The target was a DUF4488 domain-containing protein from Pseudoalteromonas.

Target sequence: MKCLVVSLLAFSSFSMANPLLGSWEFVEGKYAVDGGFVTAKAPELTSVKLITGTHFNYITQKNGEFHYAGGGKYVLTNQQFVETFSYGNIPSLLGKTMAFDYKIDGNLWHHSLTENGKLIEAEVWRKIK

Starting nanobody sequence: QVQLVESGGGLVQAGGSLRLSCAASERLFSNYAMGWFRQAPGKEREFVAAIFWSGGGADYADSVKGRFTISRDNNKNTISLQMNSLKPEDTAVYYCAAGLYWRFGYSAEDVVHWGQGTQVTVSS

The two are predicted to dock like this:
Amino acid sequence: MKCLVVSLLAFSSFSMANPLLGSWEFVEGKYAVDGGFVTAKAPELTSVKLITGTHFNYITQKNGEFHYAGGGKYVLTNQQFVETFSYGNIPSLLGKTMAFDYKIDGNLWHHSLTENGKLIEAEVWRKIK
Amino acid sequence: QVQLVESGGGLVQAGGSLRLSCAASERLFSNYAMGWFRQAPGKEREFVAAIFWSGGGADYADSVKGRFTISRDNNKNTISLQMNSLKPEDTAVYYCAAGLYWRFGYSAEDVVHWGQGTQVTVSS
């Protein structure tokens, strides 16, 4: 007599573990300009980015002084983090959507913006905790 | 190198209007904002208006809200400033400026590219 064990592979929906959840501190960034890049680094530029299940926020200081804060909702798709600004002290950012490629490497979050095949922005953030 | 070229300045009576234009010599990145600063004699440059090149909105200094309107034409790499209800205190050199969106906080030190300026004179 067979004992047929039906292995129900529960297709658990891969609950997309969101690897960006939590608190992150700015490490460095580079931003394309004519003929090259400008660079920003901690501690001259410091920032904390808070990521919840639905929202992103960050507060940035320059040389220890408040510089800028912003936030809004995001969508996480394949390898993109898509921000839409809803809050902040720079009104011209409100309603702006930006789509970043991202990569997690240990406790580092690398994210970048490429436009017409050209890298225009790249940042590194470190997990806090 | 990106160059910004202003036009449209001049002399106008109080209550009148002018339209400034600024052309960029090449396409700006989508994380740039473009806008206007102005400098009256004996004063520091001050923020007037800015608009993002892609998405987002416009921003204005309190002193010009409701009177000035900034707009963009991405096909021509230009921005324009419609200045209505002009006052003698609007007299200044107006500079086109472009800078990175996350650093554009109304400070001239965050500007990456400056135009050479265009004079606006409002007579009483």

All structures and outcomes here are computed predictions, and none has been tested by experiment.

The first step replaced F with H at binder position 29, in CDR1, and G with S at position 57, in CDR2. F29 had packed against target A32, K118 and I120, and G57 had made a backbone-to-backbone hydrogen bond with target S92. The predicted consequence was weaker binding, so the starting design remained the parent, the best design so far and the basis of the next step. H29 lost the K118 contact, and S57 only grazed target P91 and S92. Either loss could have been responsible.

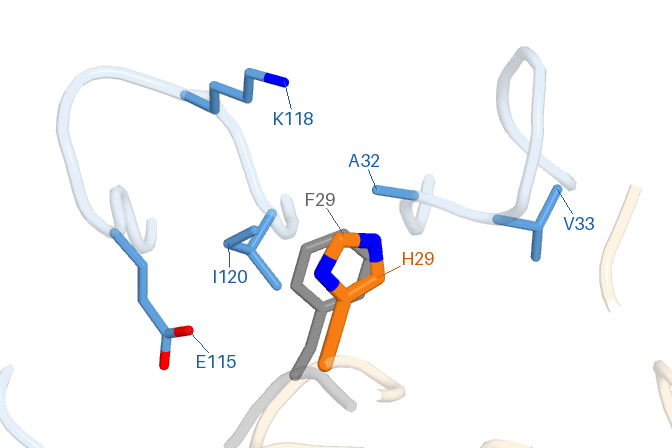
F to H at position 29 near target A32, K118 and I120, with the old side chain gray, the new one orange and target residues blue. In every panel, a dashed line is a polar contact in that particular model; the description keeps to bonds found in a majority of the models.

The second step changed A to D at position 58, a CDR2 residue that had brushed target S92. Predicted binding was impaired. D58 touched target P91 and S92 only lightly, so it may have brought a charge to the interface with nothing to balance it.

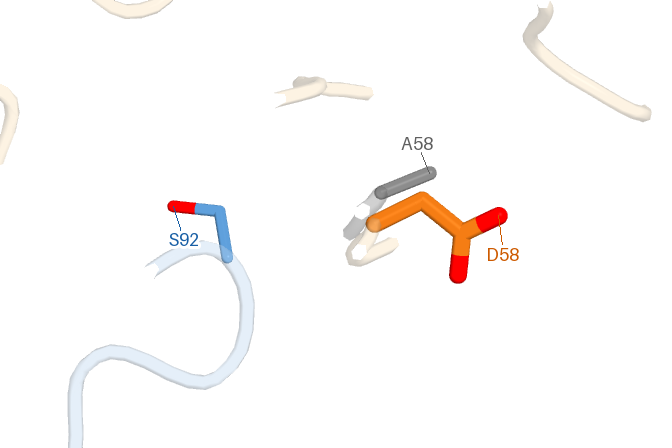
A to D at position 58, beside target S92.

The third step combined F to S at position 29 with F to M at position 104, in CDR3. F29 had rested on target A32, K118 and I120, whereas F104 had no steady contact. Predicted affinity came out about level, and the parent was retained. S29 grazed target E115 and I120, and M104 grazed target V38, K62 and H67. Elsewhere, binder N31, Y32 and E109 lost polar contacts, but N31 settled against target I120, and binder W102 gained a backbone hydrogen bond to target Y68 and packing against target M98. The gains may have offset the losses.

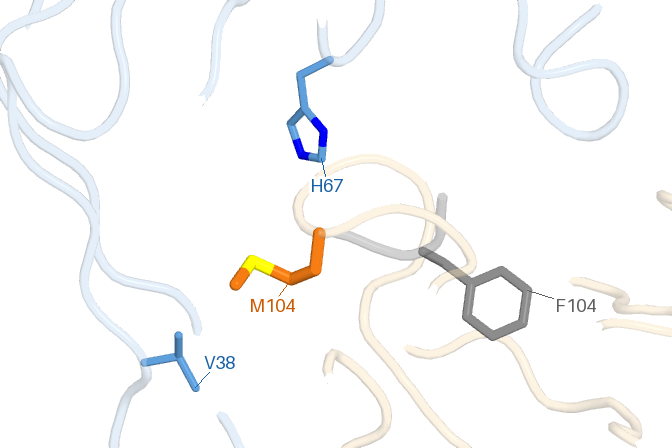
F to M at position 104 near target V38 and H67, with the parent laid onto the new pose.

The fourth step changed G to K at position 57 and D to V at position 59. G57 had bonded to the backbone of target S92, and D59 had lain against target P91 and S92. The variant was predicted to be strongly affinity-lowering. It could not be placed confidently on the target, and the effects of the replacements could not be separated.

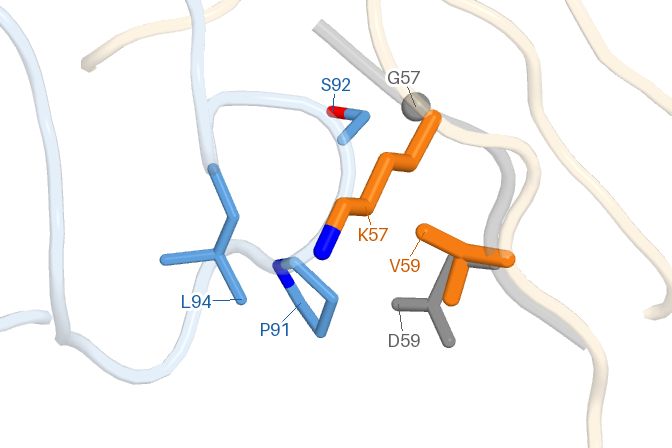
G to K at position 57 and D to V at position 59, near target P91, S92 and L94.

The fifth step changed E to Y at position 109, in CDR3, where the glutamate had formed a salt bridge with target K62. Modelled binding worsened as a result. No reliable pose emerged, but a neutral tyrosine cannot pair its charge with lysine, which was a plausible cause.

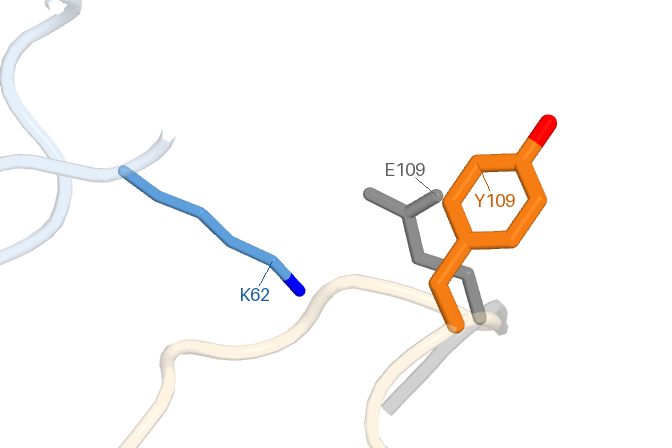
E to Y at position 109, beside target K62.

The sixth step changed F to Y at position 29 and Y to T at position 106, in CDR3. F29 had contacted target A32, K118 and I120, and Y106 had no lasting partner. Predicted binding was improved, and this variant became the parent. Y29 kept the same packing and T106 made no steady contact, so the contacts neither explained the gain nor showed which replacement supplied it.

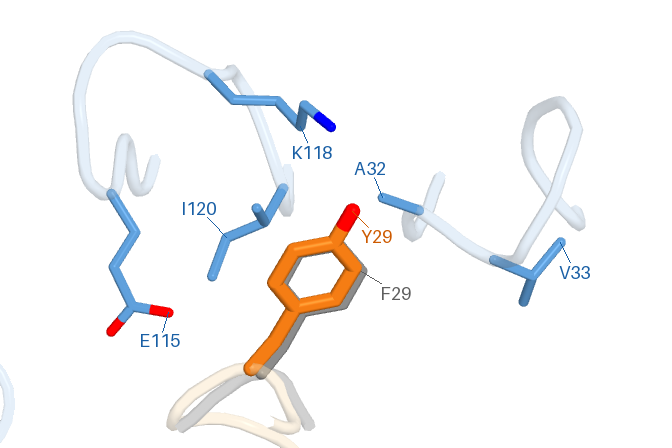
F to Y at position 29, near target A32, K118 and I120.

The seventh step paired Y to F at position 29 with A to T at position 58. Y29 had packed against target A32, K118 and I120, and A58 had skimmed target P91 and S92. The pair gave a large loss of predicted affinity and no dependable pose. The missing hydroxyl, the branched threonine or both may have been at fault.

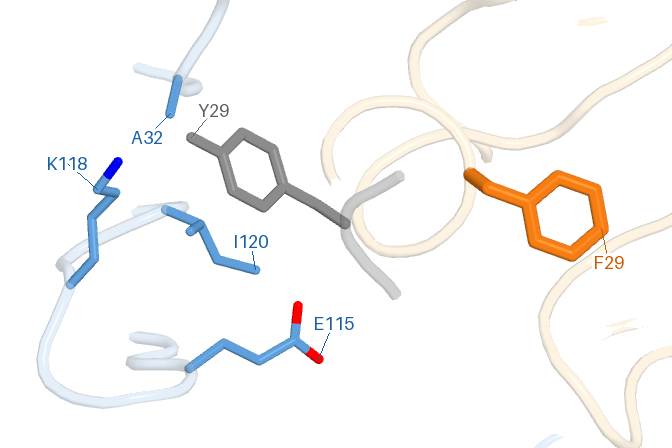
Y to F at position 29 near target A32, K118 and I120, with the variant laid onto the parent's pose.

The eighth step changed V to H at position 112, a CDR3 residue resting on target V33. The variant was predicted to be roughly affinity-preserving and was not carried forward. H112 kept V33 and also reached target V38, which suggested room for a larger side chain but little reward for it.

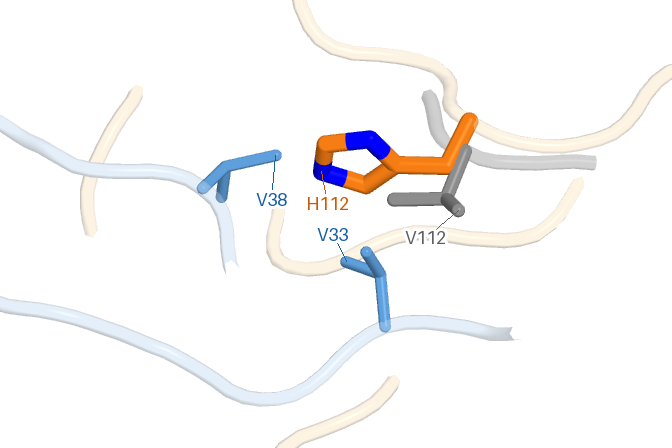
V to H at position 112, beside target V33 and V38.

The ninth step changed A to P at position 33, in CDR1, and F to G at position 52, in CDR2. A33 had no steady contact, while F52 had packed against target S92, L93 and K96. In the prediction, binding worsened greatly, and the pose was uncertain. Glycine removed the packing side chain, and proline may also have distorted CDR1.

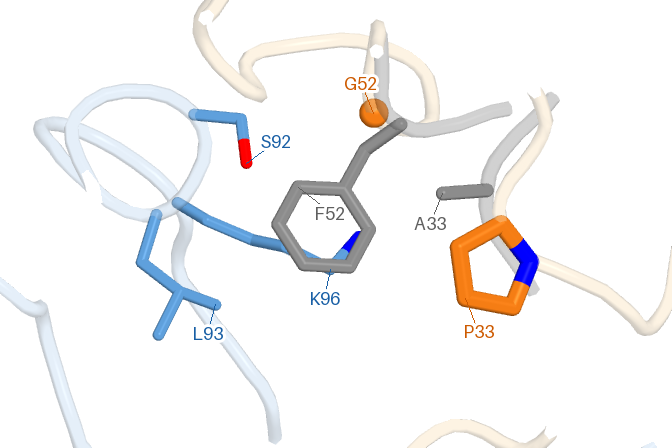
A to P at position 33 and F to G at position 52, laid onto the parent's pose, with target S92, L93 and K96.

The tenth step changed F to I at position 52 and G to I at position 56. F52 had lain on target S92, L93 and K96, and G56 had lightly touched target S92 and L94 through K96. Computed binding was severely impaired, with no trustworthy pose. Branched, nonpolar side chains may have fitted poorly at either position.

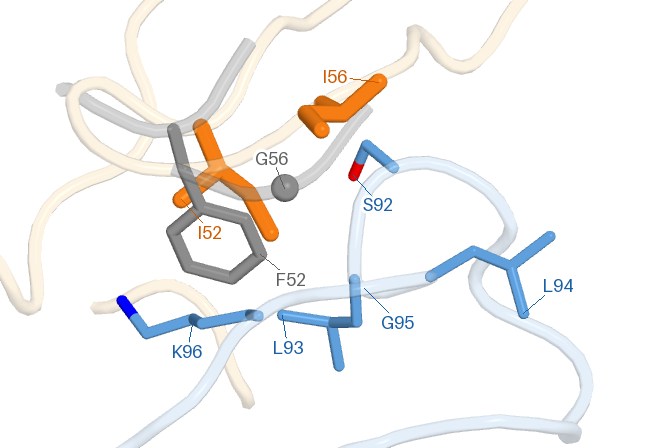
F to I at position 52 and G to I at position 56, along target S92 through K96.

The eleventh step joined Y to F at position 29 with Y to I at position 101, in CDR3. Y29 had contacted target A32, K118 and I120, and Y101 had just reached target I90. Predicted affinity fell steeply, and the binder had no clear placement. As in the seventh step, the effect of restoring F29 was not isolated.

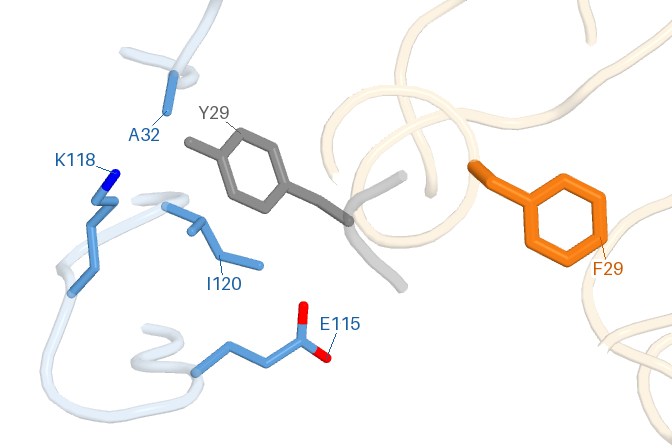
Y to F at position 29, laid onto the parent's pose, with target A32, E115, K118 and I120.

The twelfth step changed S to Q at position 107, a CDR3 residue without a steady target contact. The replacement was modelled as about neutral for affinity, and the parent stayed. Q107 likewise found no partner, which probably explained the tolerance, although binder W102 gained a backbone hydrogen bond to target Y68.

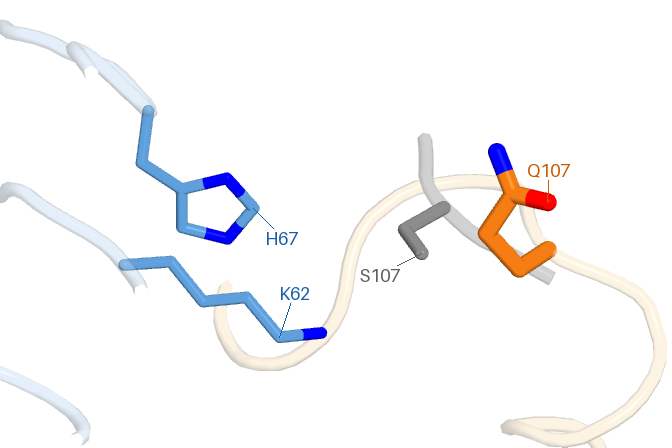
S to Q at position 107, with target K62 and H67.

The thirteenth step changed Y to N at position 101, where the tyrosine had only brushed target I90. The predicted result was much weaker binding, without a reliable pose. So slight a contact did not explain the loss, though the ring may have supported the shape of CDR3.

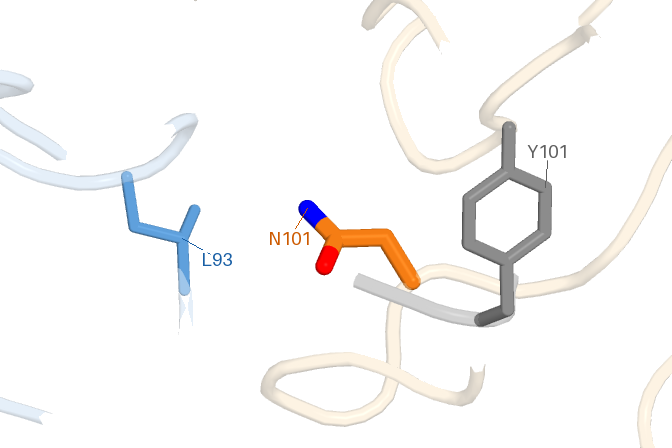
Y to N at position 101, near target L93.

The fourteenth step changed G to M at position 57 and E to A at position 109. In this parent, G57 had shared backbone hydrogen bonds with target S92 and L94, and E109 had no steady contact. Binding was predicted to be impaired. M57 kept the bond to L94 and packed against it but lost the bond to S92. That loss was a plausible cause, though removing the glutamate could also have mattered.

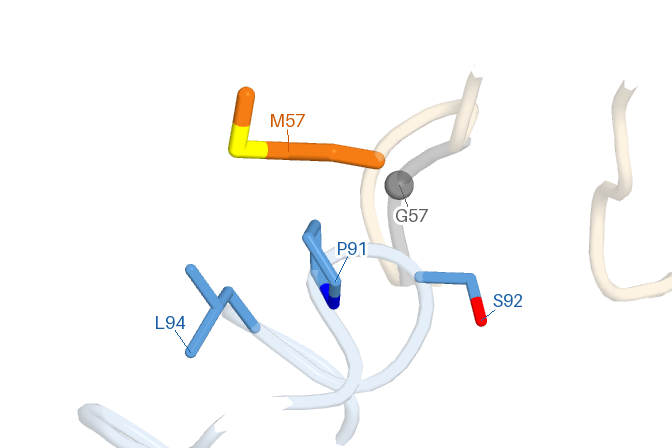
G to M at position 57, near target P91, S92 and L94.

The fifteenth step changed G to F at position 57 and A to F at position 58. G57 had bonded to target S92 and L94, and A58 had grazed target P91 and S92. This brought a large loss of computed affinity and an unresolved pose. The rings may have kept the binder and target backbones apart.

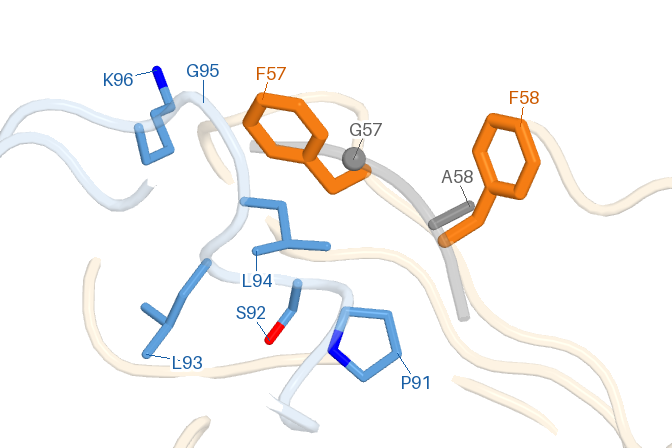
G to F at position 57 and A to F at position 58, along target P91 through K96.

The sixteenth step changed N to R at position 31, in CDR1, where asparagine had hydrogen-bonded to target E121. The prediction marked the variant as sharply affinity-lowering, with no convincing pose. Although arginine can pair with glutamate, it may have been too long for this site or repelled by target K118.

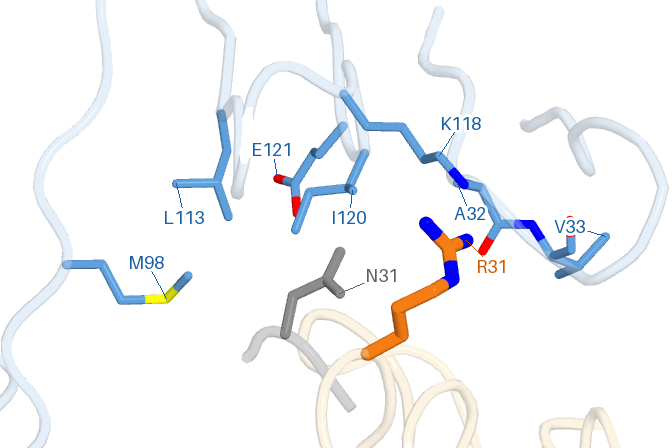
N to R at position 31, laid onto the parent's pose, near target K118, I120 and E121.

The seventeenth step changed F to Q at position 52, where the ring had packed against target S92, L93 and K96. Predicted binding improved greatly, and the variant became the parent. Q52 kept that packing and added hydrogen bonds to S92 and K96, so glutamine probably offered both sufficient reach and a polar tip suited to these neighbors. Elsewhere, binder Y101 gained packing against target K96 and M98, and binder N31 against target I120. Binder N31 lost its bond to target E121, binder Y32 its bond to the backbone of target A32, and binder H113 its contact with target D34.

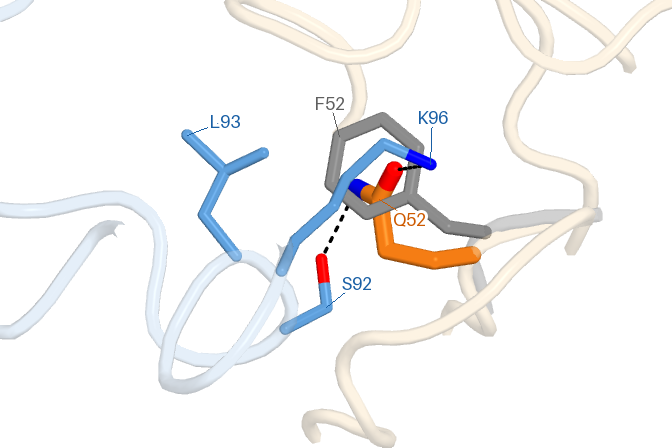
F to Q at position 52, beside target S92, L93 and K96.

The eighteenth step changed Q to S at position 52. The glutamine had bonded to target S92 and K96 and packed against them and L93. Predicted binding was greatly impaired. The binder adopted a different pose, in which S52 only grazed target V38. Serine, though polar, was probably too short to make the same contacts.

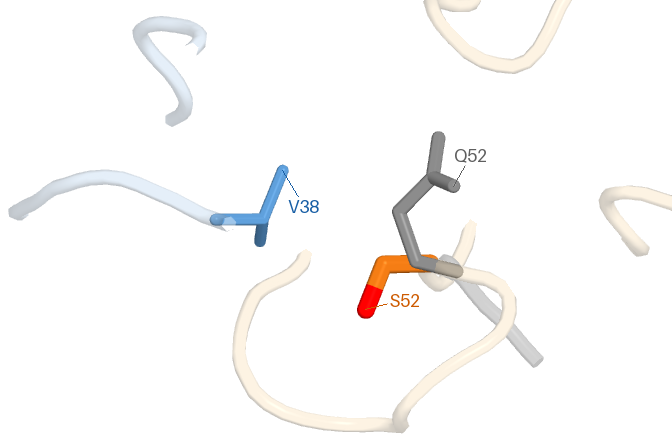
Q to S at position 52 near target V38, with the parent laid onto the new pose.

The best design came from the seventeenth step and carried F to Y at position 29, F to Q at position 52 and Y to T at position 106. Its interface was modelled confidently, and its predicted binding was far better than that of the start.

Final sequence: QVQLVESGGGLVQAGGSLRLSCAASERLYSNYAMGWFRQAPGKEREFVAAIQWSGGGADYADSVKGRFTISRDNNKNTISLQMNSLKPEDTAVYYCAAGLYWRFGTSAEDVVHWGQGTQVTVSS

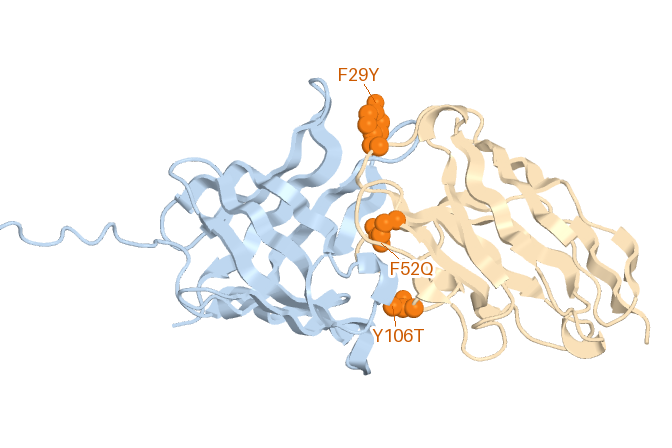
The final complex, with the target pale blue, the binder pale orange and the side chains that differ from the start as orange spheres.

The predictions most clearly favored glutamine at binder position 52, long enough to pack against target L93 and able to hydrogen-bond with target S92 and K96. They also favored glycine at 57, against the backbone of target S92, and a small alanine at 58, although position 57 was never varied alone. In CDR1, they favored asparagine over arginine at 31 and, less certainly, tyrosine at 29, which was adopted together with T106 and finally lay against target E115, K118 and I120. In CDR3, they favored an aromatic tyrosine at 101, against target F85, L93, K96 and M98, and an acidic residue at 109, near target K62. Binder S30, S54, L100 and W102 also contributed contacts but were never varied, while positions 107 and 112 tolerated the replacements tried. The predictions disfavored variants with added bulk or charge at positions 56 to 58, a very short side chain at 52, or no ring at 101.